# Shaping a nanobody against a TPP-binding domain

An arginine, long and positively charged, stands out on one helix of our target, a bacterial thiamine pyrophosphate enzyme TPP-binding domain-containing protein. The site also includes acidic and hydrophobic helix residues and a loop bearing a tyrosine.

Target sequence: MMKRDDFLTVLARHRKDEVVVAVYSAAQELIQIAPHPLNYTFTGAMGQGSSHALGLALGRPDKRVIVLDGDGSLLMNLGSLVTIAHAAPGNLLHCLCRNGSYETNGAVPIPNRDKLSFTALAAAAGYRQVHAVSALDEWDRRLPEFIRAQGPVFVDIEMERGASYPEDFERLYDPACRDAFRQALKDST

Starting nanobody: QVQLVESGGALVQPGGSLRLSCAASGFTSGLPKYGWYRQAPGKEREWVAGIFRKGGLTSYEDSVEGRFTISRDDARNTVYLQMNSLKPEDTAVYYCAALDLAPDRPVKYYWGQGTQVTVSS

All structures and outcomes here are predictions from a model, and none has been checked by experiment. Residues are numbered sequentially along each chain, not by an antibody scheme. Each candidate is built on the running best and compared with it.

## CDR3 and the arginine helix

The first candidate, V107D in the binder's CDR3, is predicted to weaken binding. It trades a small hydrophobic side chain for a carboxylate. Neither it nor the starting design can be placed reliably on the target, so contacts cannot explain the difference.

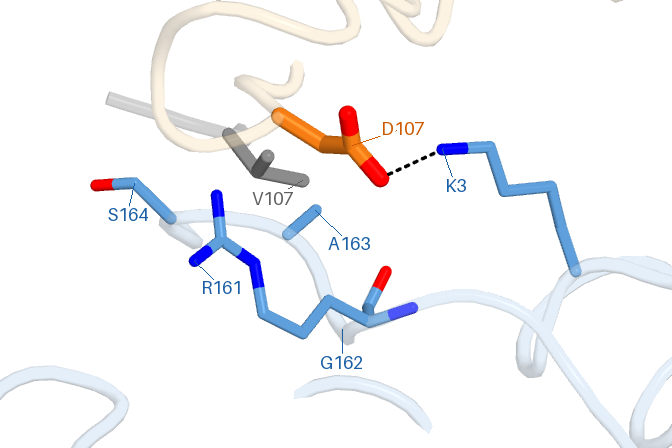
V107D near target Lys3, Arg161 and Ser164, with the old binder laid onto the new pose, the old side chain gray, the new one orange and target residues blue. Throughout, dashed lines are the polar contacts of just the one model drawn; the text counts only contacts that most of the models share.

L101A, also in CDR3, is predicted to strengthen binding. The complex now takes a defined shape, with the backbone of binder Ala101 hydrogen-bonded to target Arg13. Since the bond uses the main chain, the smaller side chain may simply let the loop approach. This candidate becomes the running best.

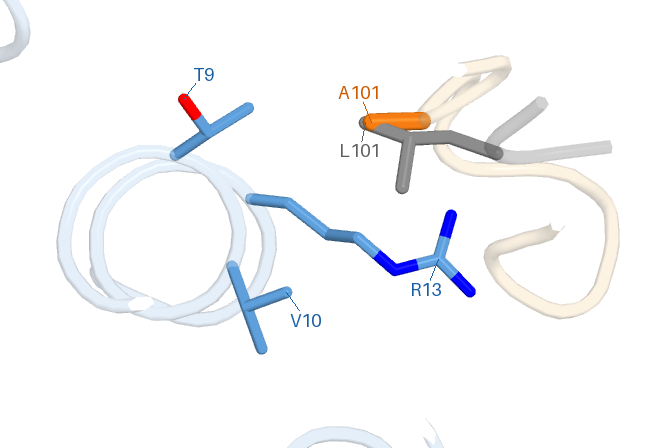
L101A beside target Thr9, Val10 and Arg13.

## CDR1, CDR2 and the acidic patch

With K54N/L57R in CDR2, predicted affinity decreases sharply. Binder Lys54 only grazes target Pro35, whereas Leu57 rests against target Gln32 and Tyr165. The variant has no dependable placement. Putting a charge into that packed contact may be costly, but neither replacement is tested alone.

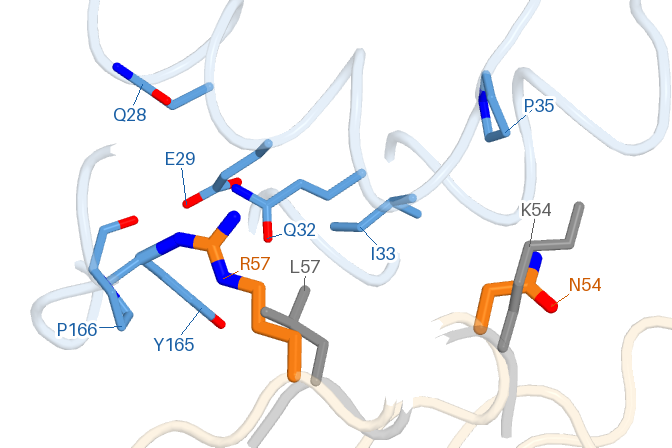
K54N/L57R with target Gln32, Ile33, Pro35 and Tyr165.

K33L/L57Y is far inferior by the score. It removes the salt bridges from binder Lys33, in CDR1, to target Asp5 and Asp6, while enlarging the side chain at binder position 57. No clear binding mode remains, and either replacement could be responsible.

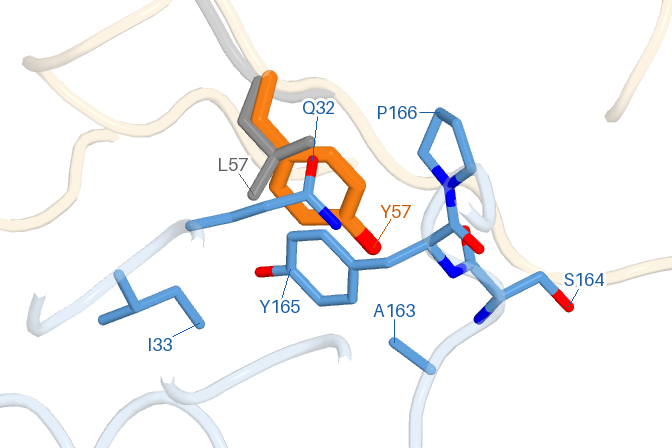
L57Y laid onto the earlier design's pose, near target Gln32, Ile33 and Tyr165.

K33L alone is expected to hurt greatly. Leucine cannot pair with the target's aspartates, and the binder again loses its defined position, suggesting that the lysine's charge anchors it. This replacement suffices to account for the previous result, leaving the effect of Tyr57 unknown.

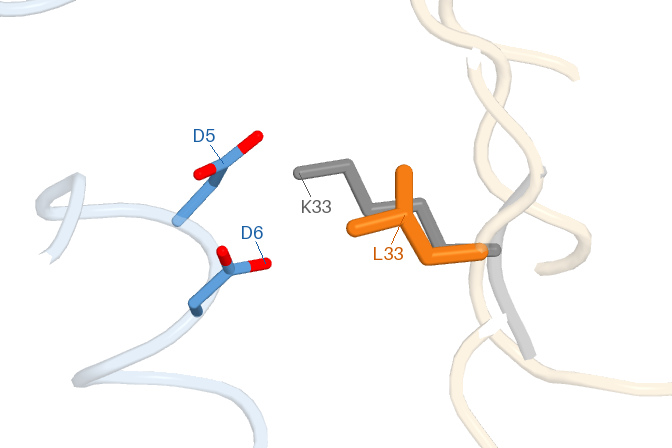
K33L laid onto the earlier design's pose, beside target Asp5 and Asp6.

F52K, in CDR2, is predicted to weaken binding severely. The ring of binder Phe52 lies against target Asp5, Ile33 and Tyr165, while the lysine variant cannot be positioned with confidence. A nearby aspartate might seem to invite a positive charge, but a thin, flexible chain probably cannot replace the ring's broad surface.

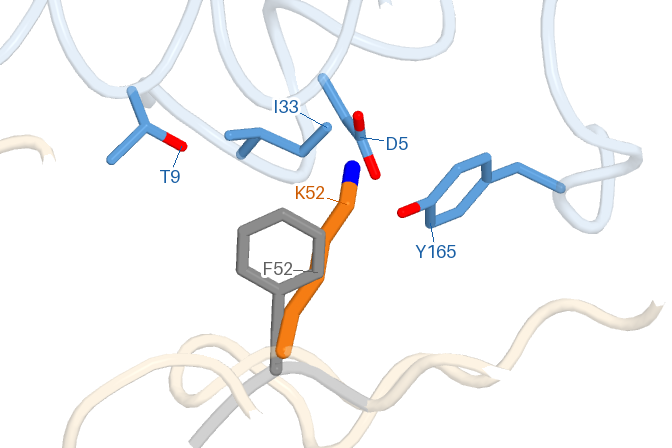
F52K laid onto the earlier design's pose, among target Asp5, Thr9, Ile33 and Tyr165.

## The patch around target Val10

V107L increases predicted affinity substantially. Binder Val107 contacts target Val10 and Asp140, with a backbone hydrogen bond to the latter. Leucine gives up that bond but keeps both neighbours and also reaches target Arg13 and Leu136, apparently filling the space more fully. Elsewhere, binder Ser59 gains a hydrogen bond to target Tyr165. The running best now carries L101A/V107L.

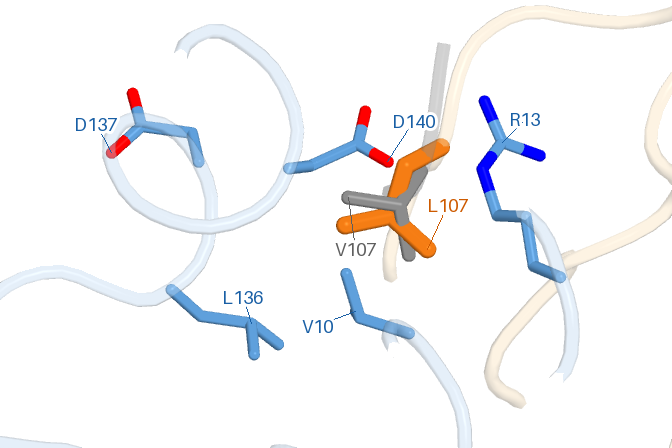
V107L among target Val10, Arg13, Leu136 and Asp140.

## CDR2 and the tyrosine loop

T58I leaves predicted affinity essentially unchanged. Binder Thr58 only skims target Ser164, Tyr165 and Pro166, and isoleucine brushes just the latter two, as suits a peripheral position. The hydrogen bond from binder Ser59 disappears at little apparent cost. The replacement is not kept.

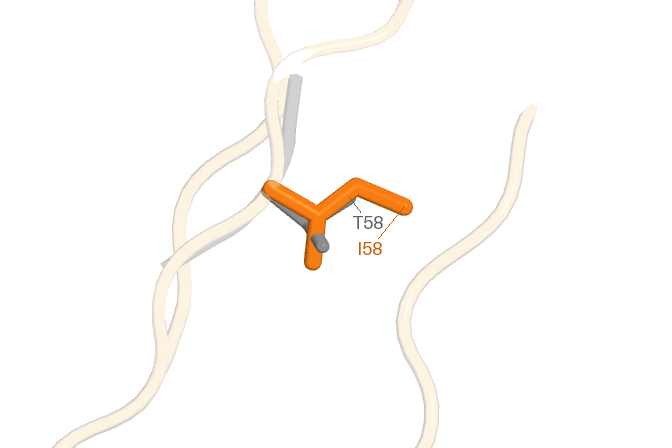
T58I, with no target residue close enough to be drawn.

P32A/L57F is superior by the score. In CDR1, alanine loosens the contact that proline made with target Thr9. In CDR2, Phe57 keeps leucine's contacts with target Gln32, Ile33 and Tyr165, but not Pro166.

The surroundings adjust too. Binder Phe52 no longer lies against Tyr165, and Ser59 loses its hydrogen bond to it. In exchange, framework Tyr60 forms a main-chain hydrogen bond with the backbone of target Ser164, and framework Glu65 settles against that serine. The gain may come from this rearrangement, and neither replacement can take sole credit. Both join the running best.

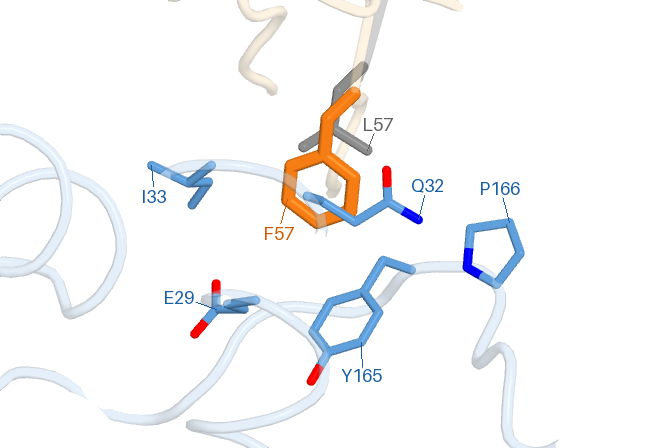
L57F beside target Gln32, Ile33, Tyr165 and Pro166.

## Along the helix from target Asp5 to Arg13

L107F is expected to hurt considerably. Phenylalanine meets the same target residues as leucine (Val10, Arg13, Leu136 and Asp140), but the backbone bond from binder Ala101 to Arg13 is lost. A plausible reading is that valine underfills this space, leucine fits, and a rigid ring displaces the loop.

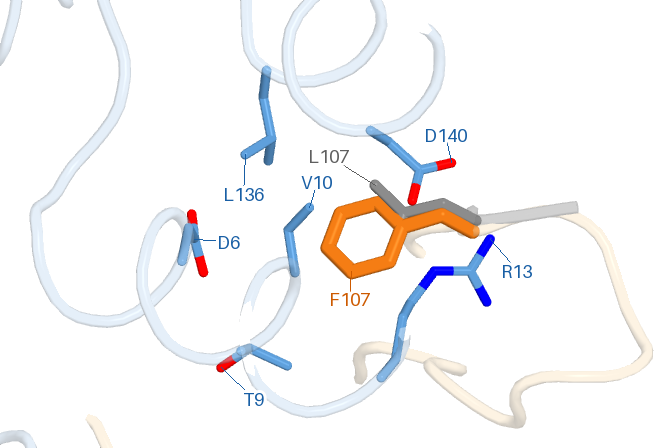
L107F among target Val10, Arg13, Leu136 and Asp140.

For P103W/L107Y, predicted affinity decreases steeply. Binder Pro103 lightly touches target Arg13, and Leu107 occupies the adjoining patch. With large aromatics at both positions, no reliable complex emerges. Crowding would agree with the phenylalanine result, although the two effects cannot be separated.

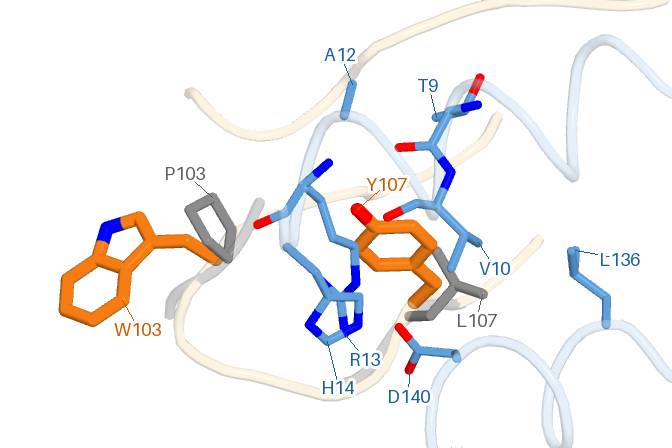
P103W/L107Y laid onto the earlier design's pose, near target Val10, Arg13, Leu136 and Asp140.

L99K, in CDR3, is markedly inferior by the score. Binder Leu99 sits against target Thr9, and with lysine the binder's placement becomes uncertain. Partly burying a charge means stripping water from it, which may be the penalty here.

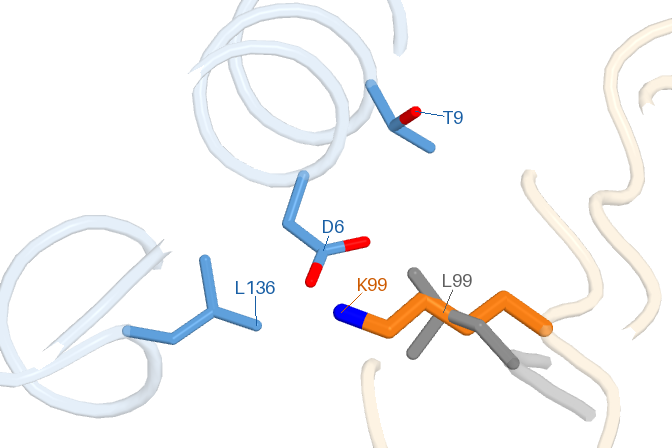
L99K near target Asp6, Thr9 and Leu136.

P103V is predicted to weaken binding greatly. Valine actually makes fuller contact with target Arg13 than proline does, so the contacts do not explain the loss. Proline restricts the backbone and may help hold CDR3 in shape.

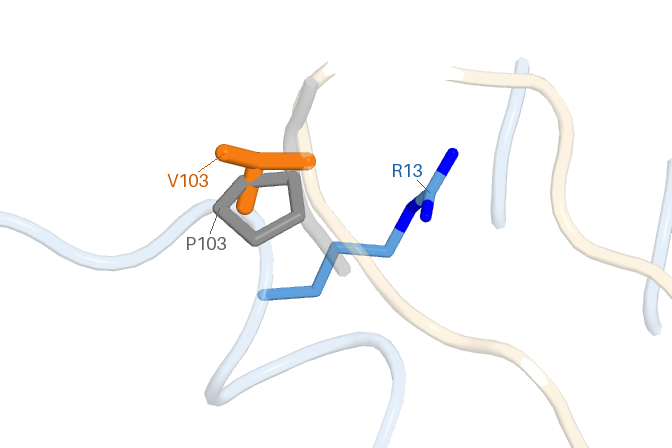
P103V beside target Arg13.

F52R/Y109F is expected to hurt. Binder Phe52 contacts target Asp5 and Ile33. Arginine keeps Ile33, reaches Tyr165, and forms a salt bridge to Asp5 and a hydrogen bond to Thr9. Meanwhile, binder Tyr109 loses the hydroxyl suited to its hydrogen bond with target Asp6, and the remaining ring only brushes Asp6 and Leu136.

Further away, binder Phe57 leaves target Ile33, and framework Tyr60 and Asp62 lose their hydrogen bonds to target Ser164. These losses seem to outweigh the new polar contacts, whichever replacement causes them.

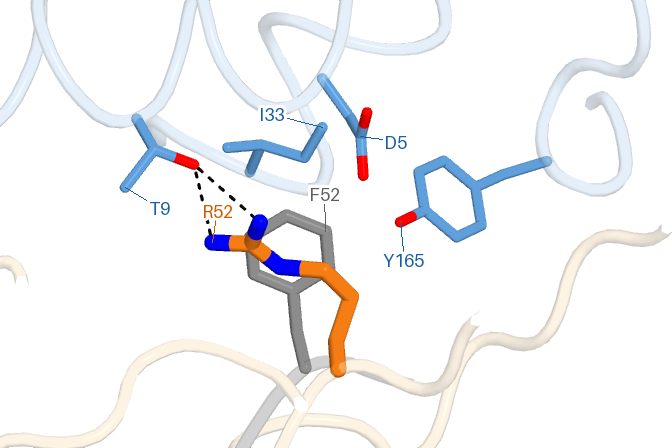
F52R among target Asp5, Thr9, Ile33 and Tyr165.

R105W brings a large decrease in predicted affinity. Binder Arg105 makes a backbone hydrogen bond to target Arg13, whereas the tryptophan variant finds no well-defined position. Tryptophan offers the same backbone atoms, so its bulk, or the missing charge, may be what disturbs the loop.

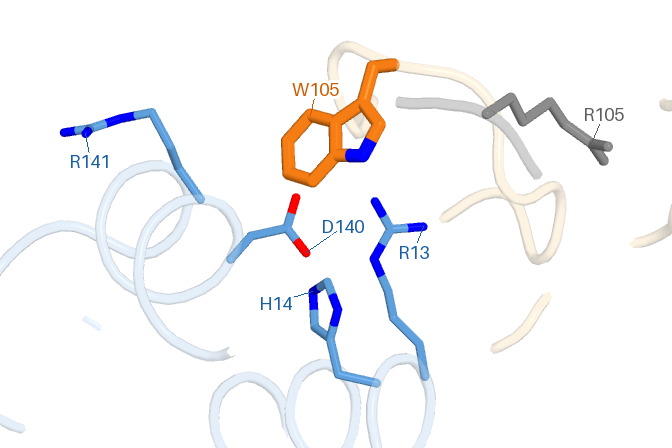
R105W laid onto the earlier design's pose, near target Arg13, His14, Asp140 and Arg141.

## The interface as a whole

The overall best carries P32A/L57F/L101A/V107L and is far superior to the starting design by the score, with a confidently modelled interface.

Final nanobody: QVQLVESGGALVQPGGSLRLSCAASGFTSGLAKYGWYRQAPGKEREWVAGIFRKGGFTSYEDSVEGRFTISRDDARNTVYLQMNSLKPEDTAVYYCAALDAAPDRPLKYYWGQGTQVTVSS

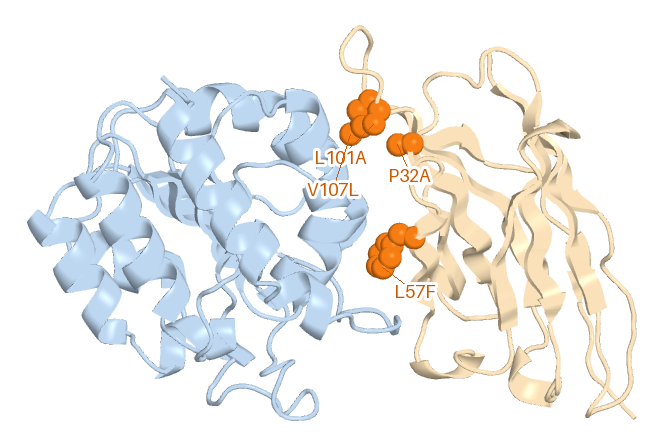
The whole final complex, with the target pale blue, the binder pale orange and side chains that differ from the start as orange spheres.

The predictions favor a CDR3 that holds target Arg13 through backbone hydrogen bonds from Ala101, Ala102 and Arg105. That loop fares best with a small residue at 101, proline at 103 and arginine at 105. They also favor leucine at binder position 99, against target Thr9, and at 107, against target Val10, Arg13, Leu136 and Asp140.

At the acidic patch, the preferred binder keeps positively charged Lys33 opposite target Asp5 and Asp6, with Tyr109 hydrogen-bonded to Asp6. Its aromatic Phe52 and Phe57 cover target Ile33, and Phe57 extends to Gln32 and Tyr165. The framework contributes as well: Trp47 rests on target Lys3 and Ala163, while Tyr60, Asp62 and Glu65 meet target Ser164.

The predictions disfavor removing the binder's charge at 33, placing lysine at 52 or 99 or aspartate at 107, and putting bulky aromatics at 105 or 107. An added contact is worth judging by what it costs the rest of the interface.